# A nanobody against ribonuclease H

Ribonuclease H is an enzyme that cleaves the RNA strand of RNA–DNA hybrids. The site here combined a strand surface, neighbouring loops and helical residues.

Target sequence: MKPHQLFTDGGARGNPGPAGAGAILRAPDGTELEAISAYLGEMTNNQAEYRALLLGLQAAIDNDVRELEVCMDSELIVKQMKGEYKVKNPGMKELYQEAKVLVAKFDVINFTHIRREFNSDADLLVNQAIDAHI

Starting nanobody: QVQLQESGGGLVQAGGSLRLSCAASGRTTNNLLFGWFRQAPGKEREFVAAVFWGTGVAYNADSVKGRFTISRDNAKNTVSLQMNSLKPEDTAVYYCAAQRLNTDESGEIDYWGQGTQVTVSS

Computed backbone of the complex, before any changes:
Amino acid sequence: MKPHQLFTDGGARGNPGPAGAGAILRAPDGTELEAISAYLGEMTNNQAEYRALLLGLQAAIDNDVRELEVCMDSELIVKQMKGEYKVKNPGMKELYQEAKVLVAKFDVINFTHIRREFNSDADLLVNQAIDAHI
Amino acid sequence: QVQLQESGGGLVQAGGSLRLSCAASGRTTNNLLFGWFRQAPGKEREFVAAVFWGTGVAYNADSVKGRFTISRDNAKNTVSLQMNSLKPEDTAVYYCAAQRLNTDESGEIDYWGQGTQVTVSS
């Protein structure tokens, strides 16, 4: 059985700086179920990436998704969520722990690092959120 | 090492259909994400569609939603892009591309084809 797909991206203009989140939830057949474009305020790039992940995971939960493939262009966060890299920064650790709580609600969930070029629709949502705020 | 070769480009009237093919040679694995990208004159290269080789799971850019379908054929080692309801703005050079998944390398796409021209006349 093919899972639902979640594409997330977060970023800031400046590090820290004005930040946005993008998330796209797709059904197994590729049909878009939900798209999120949200301004996050001032934060670092990595904080924005985690905030985007949290928004996307919650959207998947709200759509009763039980099996999920999460695609991100942040190799760091993908490795952290897979347990391959330790989260030591206190601010990041809090966000990581919140993400793990949401992850536990899925029957099957996997994280995959994809190149930025393959994540362009999520990236656009980030930029739209930031641009709309300024 | 993977080599990619596109075919199936050409001239087509608006509203028509075209099927692009990307032959992959070399060592293909379930650990690849294949995609189609396009570049129109004077524009940046843009994402069109992608398919995970291992699972066959696919997705499209919003700009081609409902019109284009990407698929893969394990037996023939090919990735295809079915393009329907073509518009003049779809005119571009179309590139097949692939990335390796679950690697520590960051940066650019791992493999690119040489491109095939699609021209949609009004």
């Amino acid at each position: 059985m093919k899972p639902h797909q979640l594409f997330t991206d977060g970023g800031a203009r400046g590090n820290p700086g004005p930040a946005g989140a993008g998330a796209i939830l797709r059904a197994p057949d590729g049909t878009e179920l939900e798209a999120i474009s949200a301004y996050l305020g001032e934060m670092t790039n990595n904080q924005a990436e985690y905030r985007a992940l949290l928004l996307g995971l919650q959207a998947a939960i709200d759509n009763d998704v039980r099996e999920l493939e999460v695609c991100m262009d942040s190799e760091l966060i993908v490795k952290q969520m897979k347990g391959e890299y330790k989260v030591k920064n206190p601010g990041m650790k809090e966000l990581y722990q919140e993400a793990k709580v949401l992850v536990a609600k899925f029957d099957v969930i996997n994280f995959t690092h994809i190149r930025r070029e393959f994540n362009s629709d999520a990236d656009l949502l980030v930029n739209q959120a930031i641009d709309a705020h300024i | 090492q993977v080599q990619l070769q596109e075919s199936g480009g050409g001239l087509v009237q608006a509203g028509g259909s075209l099927r692009l093919s990307c032959a992959a040679s070399g060592r293909t694995t379930n650990n690849l994400l294949f995609g189609w990208f396009r570049q129109a004159p004077g524009k940046e290269r843009e994402f069109v569609a992608a398919v995970f080789w291992g699972t066959g799971v696919a997705y499209n850019a919003d700009s081609v939603k409902g019109r284009f379908t990407i698929s893969r054929d394990n037996a023939k080692n090919t990735v295809s892009l079915q393009m329907n309801s073509l518009k003049p703005e779809d005119t571009a050079v179309y590139y097949c591309a692939a990335q390796r998944l679950n690697t520590d390398e960051s940066g650019e796409i791992d493999y690119w084809g040489q491109g095939t021209q699609v021209t949609v006349s009004s």

Residues are numbered sequentially along each chain, without an antibody numbering scheme. All structures and binding changes were computed from modelled interfaces, and none was measured.

Initially, the target's Phe118 sat among the nanobody's Leu33, Phe37, Phe47, Ala50, Gln99 and Ile109. CDR2 lay against the target's Gln5, Phe7 and Arg26, while CDR3 ran past its Arg115 towards Lys79. Each mutant was compared with the working design, the best so far.

## CDR2 and CDR3 on either side of Phe118

Ala58Thr/Leu101Phe was predicted to bind far worse than the start. In CDR2, Thr58 only grazed the target's Gln5 and Gly30, as alanine had. In CDR3, Phe101 packed against the target's Thr112, and the nanobody's Phe52 gained packing too, so the contacts did not explain the loss.

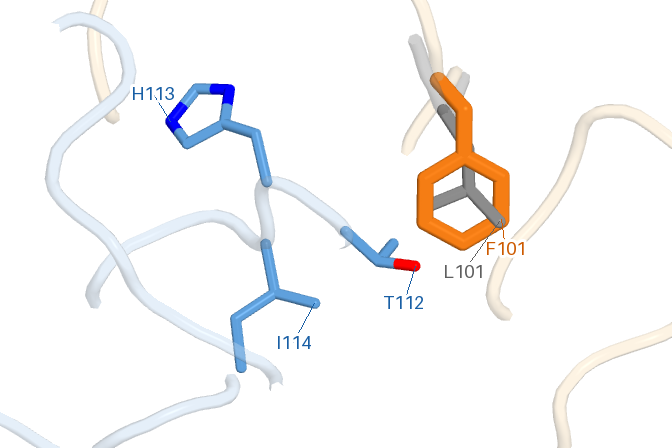
Leu101Phe beside the target's Thr112, His113 and Ile114, with the old side chain gray, the new one orange and target residues blue. In every panel, a dashed line is a polar contact in that particular model; the text goes by what most predictions agree on, which may be fewer bonds.

Gly56Lys/Asp104Glu was a much poorer predicted binder, with no reliable pose. Gly56 had lain near the target's Lys2, where another lysine might be repelled. Asp104 had formed a salt bridge with the target's Lys79; glutamate keeps that charge but extends it farther.

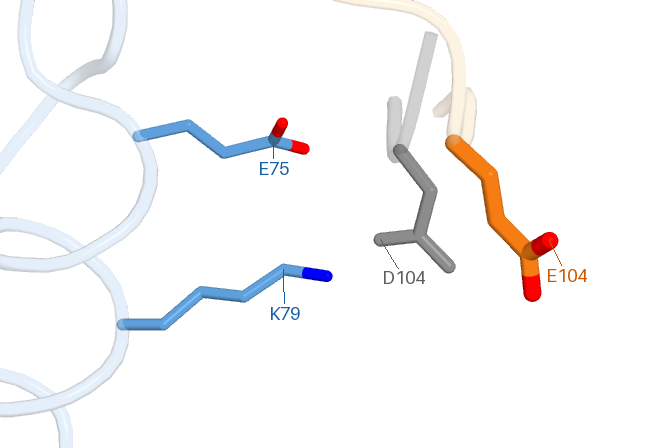
Asp104Glu overlaid on the earlier pose, near the target's Glu75 and Lys79.

With Gly35Arg/Tyr59Ile, predicted binding was far worse and the placement uncertain. Gly35 in CDR1 had bordered the target's Phe118, perhaps leaving little room for a side chain. Tyr59 had packed against the target's Phe7 and Arg26 and hydrogen-bonded to the Phe118 backbone; isoleucine offers neither ring nor hydroxyl.

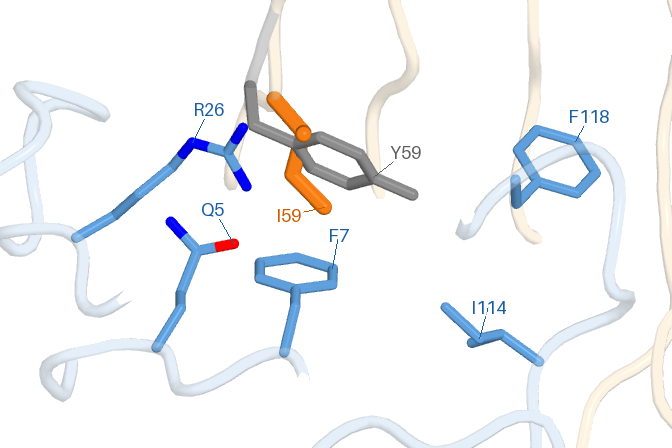
Tyr59Ile overlaid on the earlier pose, with the target's Phe7, Arg26 and Phe118.

Ala50Val/Gly107Gln was also predicted to bind much worse, and could not be placed convincingly. Ala50 had packed directly against the target's Phe118, so a branched valine may have crowded the ring. Gly107 had only brushed the target's Arg115.

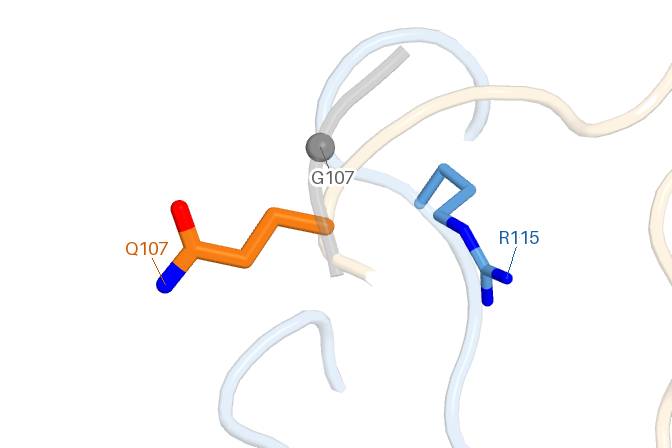
Gly107Gln next to the target's Arg115.

Asp104Tyr/Ser106Trp gave a far poorer predicted binder without a dependable pose. It removed the charge paired with the target's Lys79 and put a large indole where serine had skimmed the target's Glu75. Two aromatics may have suited this charged helical surface badly.

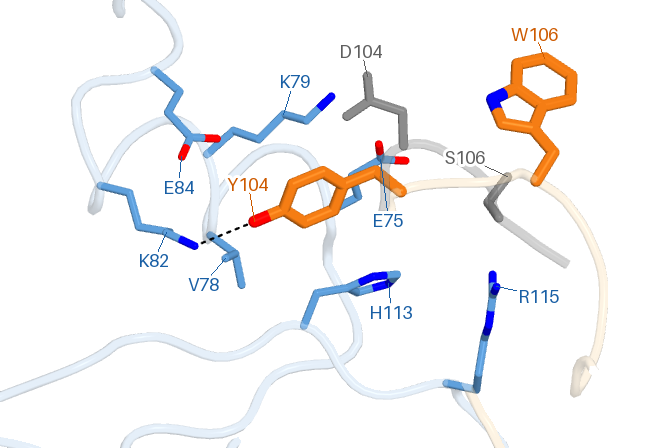
Asp104Tyr/Ser106Trp near the target's Glu75, Lys79 and Arg115.

Tyr59Val/Asp104Trp was predicted to bind far worse, again with no settled orientation. Valine could not reproduce tyrosine's hydrogen bond to the target's Phe118, and tryptophan could not form the salt bridge to its Lys79. Either loss might have sufficed.

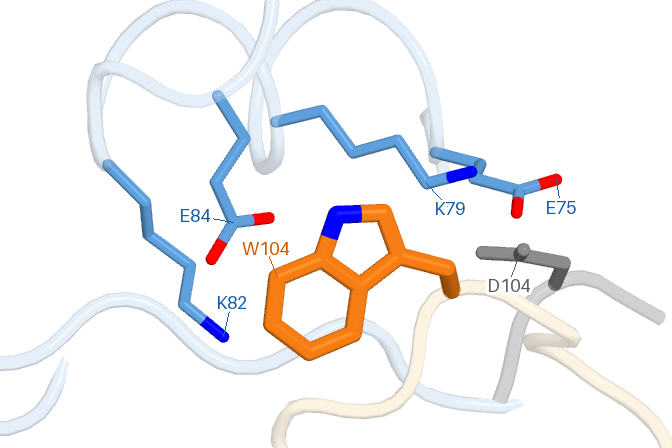
Asp104Trp facing the target's Glu75, Lys79, Lys82 and Glu84.

## The strand surface and its surroundings

Val57Phe/Thr103Lys was a better predicted binder and became the working design. Val57 had packed against the target's Lys2 and Gln5, whereas Phe57 spread across Gln5, Phe7, Arg26, Pro28 and Gly30. Lys103 gave up threonine's glancing contact with the target's Glu75 and found no steady partner. The ring's broader packing was the likelier cause, though the edits were never separated.

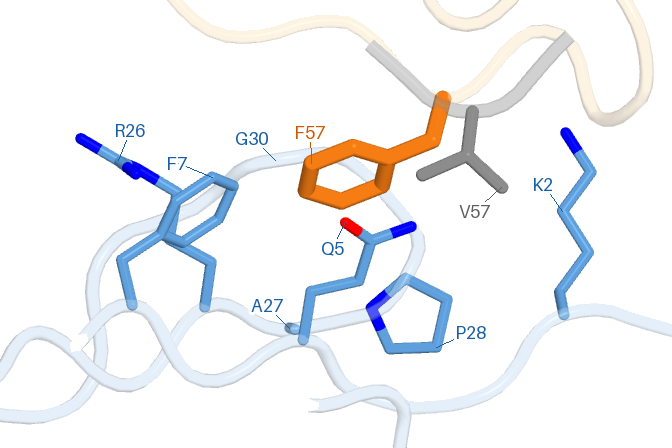
Val57Phe among the target's Gln5, Phe7, Arg26, Pro28 and Gly30.

Gly35Met/Asp104His was predicted to bind much worse than this new working design, and its pose was unresolved. Asp104 by then only grazed the target's Glu75, so a lost salt bridge was no ready explanation. Methionine, like arginine earlier, may have overfilled the space beside the target's Phe118.

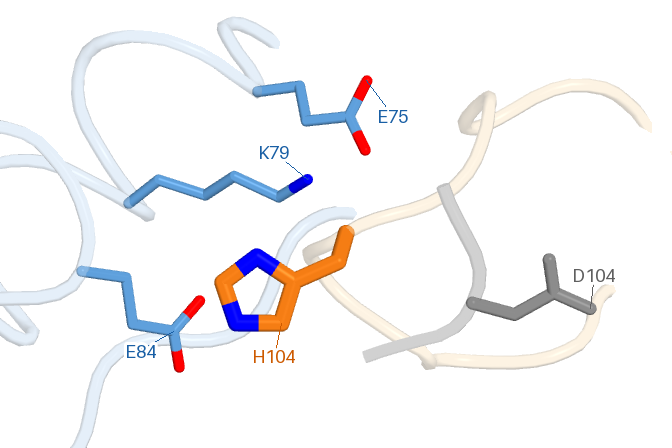
Asp104His overlaid on the earlier pose, near the target's Glu75, Lys79 and Glu84.

Gly35Arg/Tyr59Ser made a far poorer predicted binder that could not be placed reliably. Arginine again brought bulk and charge towards the target's Phe118. Serine retained a hydroxyl, but was probably too short to reach that residue's backbone or cover the target's Phe7 and Arg26.

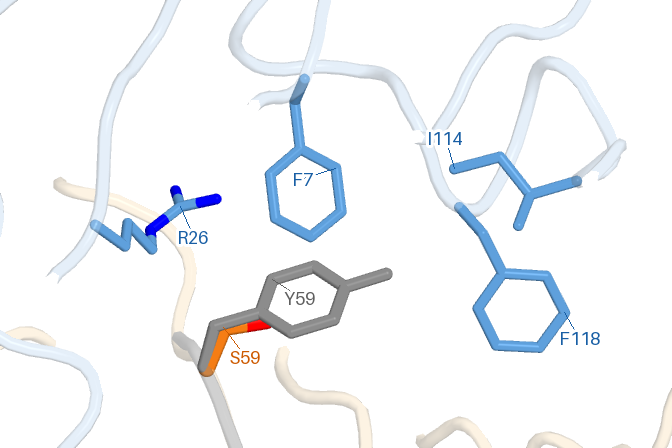
Tyr59Ser overlaid on the earlier pose, with the target's Phe7, Arg26 and Phe118.

## Arg115 and the strand around Phe7

Gly107Thr/Glu108Gly was predicted to bind better, and both edits were carried forward. Thr107 made a backbone hydrogen bond to the target's Arg115, which glycine had merely brushed, and Gly108 kept the one Glu108 had made. The glutamate side chain thus seemed dispensable, and its removal may have helped the loop settle.

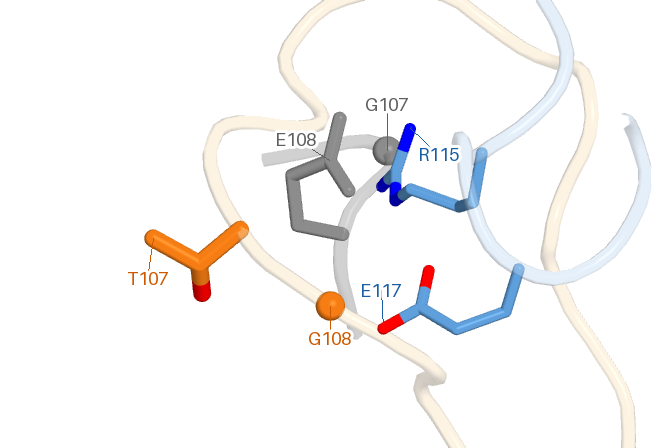
Gly107Thr/Glu108Gly by the target's Arg115 and Glu117, with the old binder overlaid on the new pose.

For Phe57Glu/Glu105Trp, predicted binding was far worse and no trustworthy pose emerged. A carboxylate replaced the ring covering the target's Phe7 and Pro28, probably a poor exchange on those nonpolar side chains. Tryptophan added bulk where Glu105 had lightly touched the target's Glu75 and Arg115.

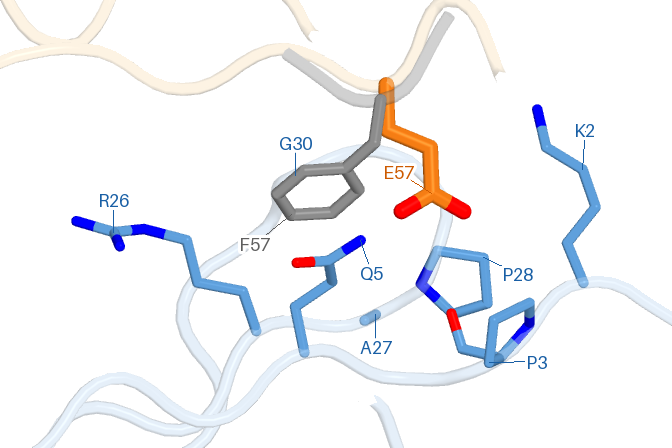
Phe57Glu overlaid on the earlier pose, near the target's Gln5, Arg26 and Pro28.

Phe52Gln/Gly108Tyr was a much poorer predicted binder, also of uncertain placement. Phe52 had rested loosely by the target's Phe7, Cys71 and Ile114, largely nonpolar surroundings for an amide. Tyrosine may have constrained the backbone through which Gly108 bonded to the target's Arg115.

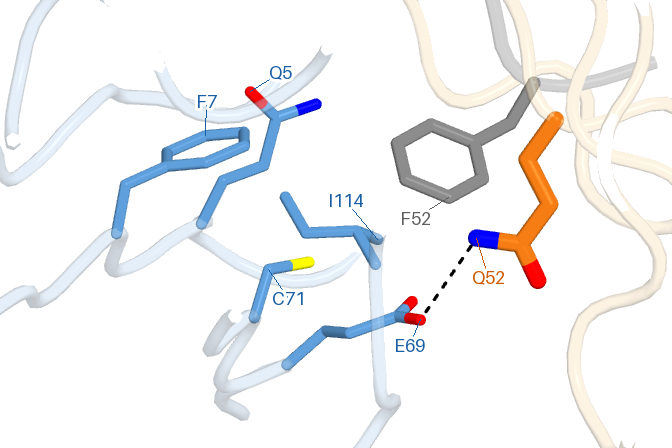
Phe52Gln near the target's Phe7, Cys71 and Ile114.

Tyr59Phe/Ser106Glu was predicted to bind far worse. Phe59 still packed on the target's Phe7 but lost Arg26 and the hydrogen bond to Phe118, while the nanobody's Phe57 lost much of its packing. Glu106 found no steady partner where serine had grazed the target's Arg115. Despite new contacts elsewhere, including a salt bridge to the target's Glu32, the pattern suggested that tyrosine's hydroxyl helped position CDR2.

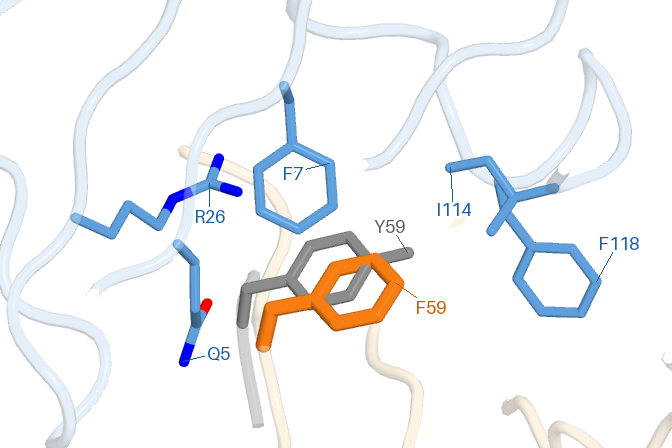
Tyr59Phe with the target's Phe7, Arg26 and Phe118.

## Glu75 and the edges of the site

Arg100Asp/Glu105Gly was a better predicted binder and became the working design. Neither arginine nor aspartate at 100 had a steady target contact. Gly105, however, made a backbone hydrogen bond to the target's Glu75, which Glu105 had only skimmed. Removing a bulky like charge plausibly allowed a closer approach, though Asp100 may have contributed indirectly.

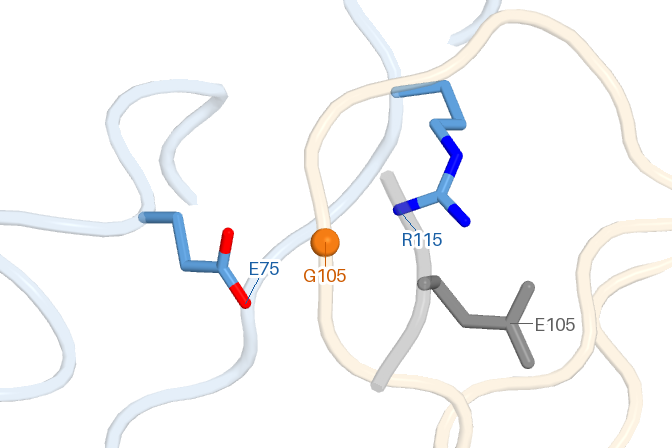
Glu105Gly near the target's Glu75 and Arg115.

Thr55Glu/Ala58Tyr was predicted to bind much worse. Glu55, like threonine, only brushed the target's Lys2. Tyr58 reached beyond alanine to pack on the target's Asp29 and hydrogen-bond to its backbone, but the nanobody's Phe57 lost packing on Phe7, Arg26 and Gly30. A peripheral contact seemed to have cost more valuable ones.

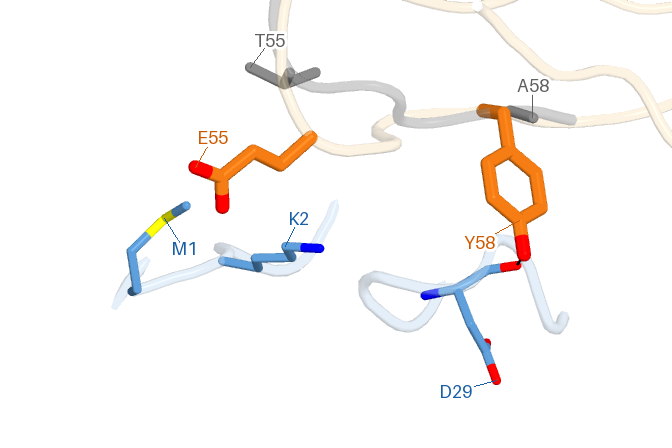
Thr55Glu/Ala58Tyr beside the target's Met1, Lys2 and Asp29.

Ala58Tyr/Asp110Tyr proved a far poorer predicted binder. Tyr58 now scarcely reached the target's Asp29. Tyr110 traded aspartate's salt bridge with the target's Arg115 for packing on Arg115, Glu117 and Phe118 and a hydrogen bond to Glu117. The nanobody's Gly108 lost its hydrogen bond, and Phe52 and Ile109 lost packing, suggesting the binder had shifted.

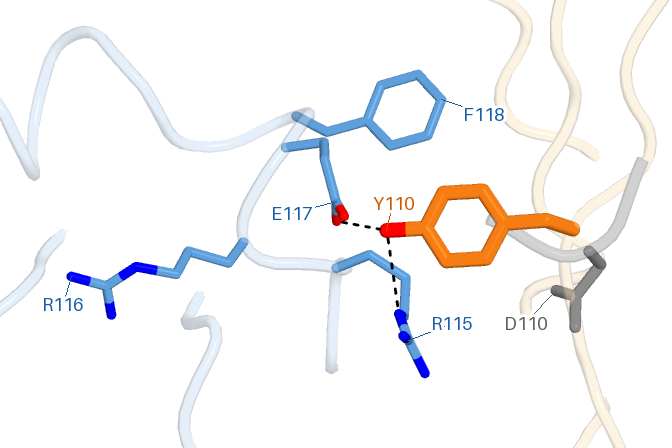
Asp110Tyr against the target's Arg115, Glu117 and Phe118.

Thr55Ser/Ser106Asn was predicted to bind about as well as the working design and was not kept. Ser55 lost a faint contact with the target's Lys2. Asn106 brushed the target's Glu75, His113 and Arg115, where serine had no steady contact, and Gly105 gained a backbone bond to Arg115. These peripheral positions apparently tolerated small polar side chains.

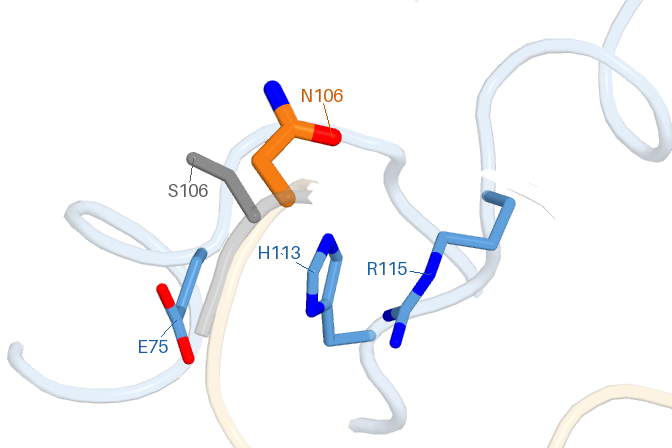
Ser106Asn near the target's Glu75, His113 and Arg115.

Phe57Asp/Asp110Leu was predicted to bind far worse. Asp57 formed a salt bridge with the target's Lys2 but abandoned the patch the ring had covered. Leu110 replaced the salt bridge to the target's Arg115 with packing on Arg115, Glu117 and Phe118, while the nanobody's Ile109 lost the latter two. As with tyrosine, a neutral residue at 110 appeared to displace its neighbour.

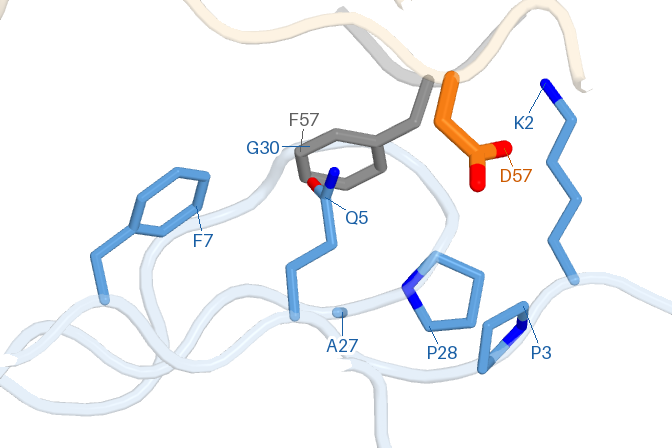
Phe57Asp near the target's Lys2, Gln5, Phe7 and Pro28.

## The whole interface

The best design combined Val57Phe/Thr103Lys, Gly107Thr/Glu108Gly and Arg100Asp/Glu105Gly. It was a far better predicted binder than the start, with a confidently modelled interface.

Final nanobody: QVQLQESGGGLVQAGGSLRLSCAASGRTTNNLLFGWFRQAPGKEREFVAAVFWGTGFAYNADSVKGRFTISRDNAKNTVSLQMNSLKPEDTAVYYCAAQDLNKDGSTGIDYWGQGTQVTVSS

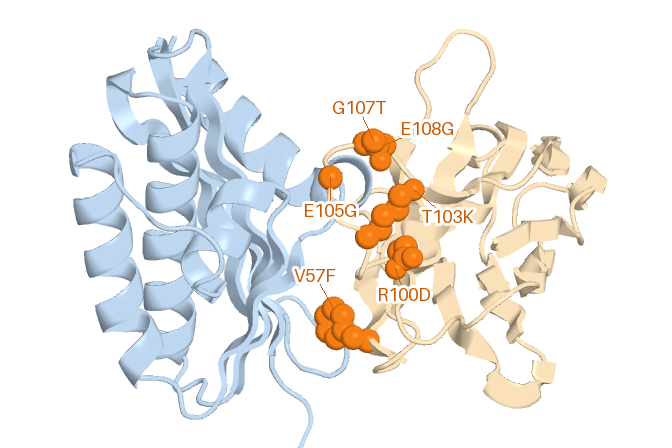
The final complex, with the target pale blue, the nanobody pale orange and side chains differing from the start as orange spheres.

The predictions favored enclosing the target's Phe118 with the nanobody's hydrophobic Leu33, Phe37, Phe47 and Ile109, keeping Gly35 and Ala50 small. Gln99, never varied, bonded to the target's His113 and Arg115 backbone. On the strand side, they favored aromatics: Phe52 by the target's Ile114, Phe57 across its Phe7 and Pro28, and Tyr59 with its hydroxyl intact.

In CDR3, they favored glycines at 105 and 108, whose backbones bonded to the target's Glu75 and Arg115, with Thr107 between them. Asp110 paired with the target's Arg115, and Asp104 with its Lys79, although that bridge came and went.

Because edits came in pairs, these single-position preferences remain inferences. The predictions argued against crowding the target's Phe118, enlarging binder residue 58, placing acids at 57, adding bulky aromatics from 104 to 110, and gaining peripheral contacts at the expense of central packing.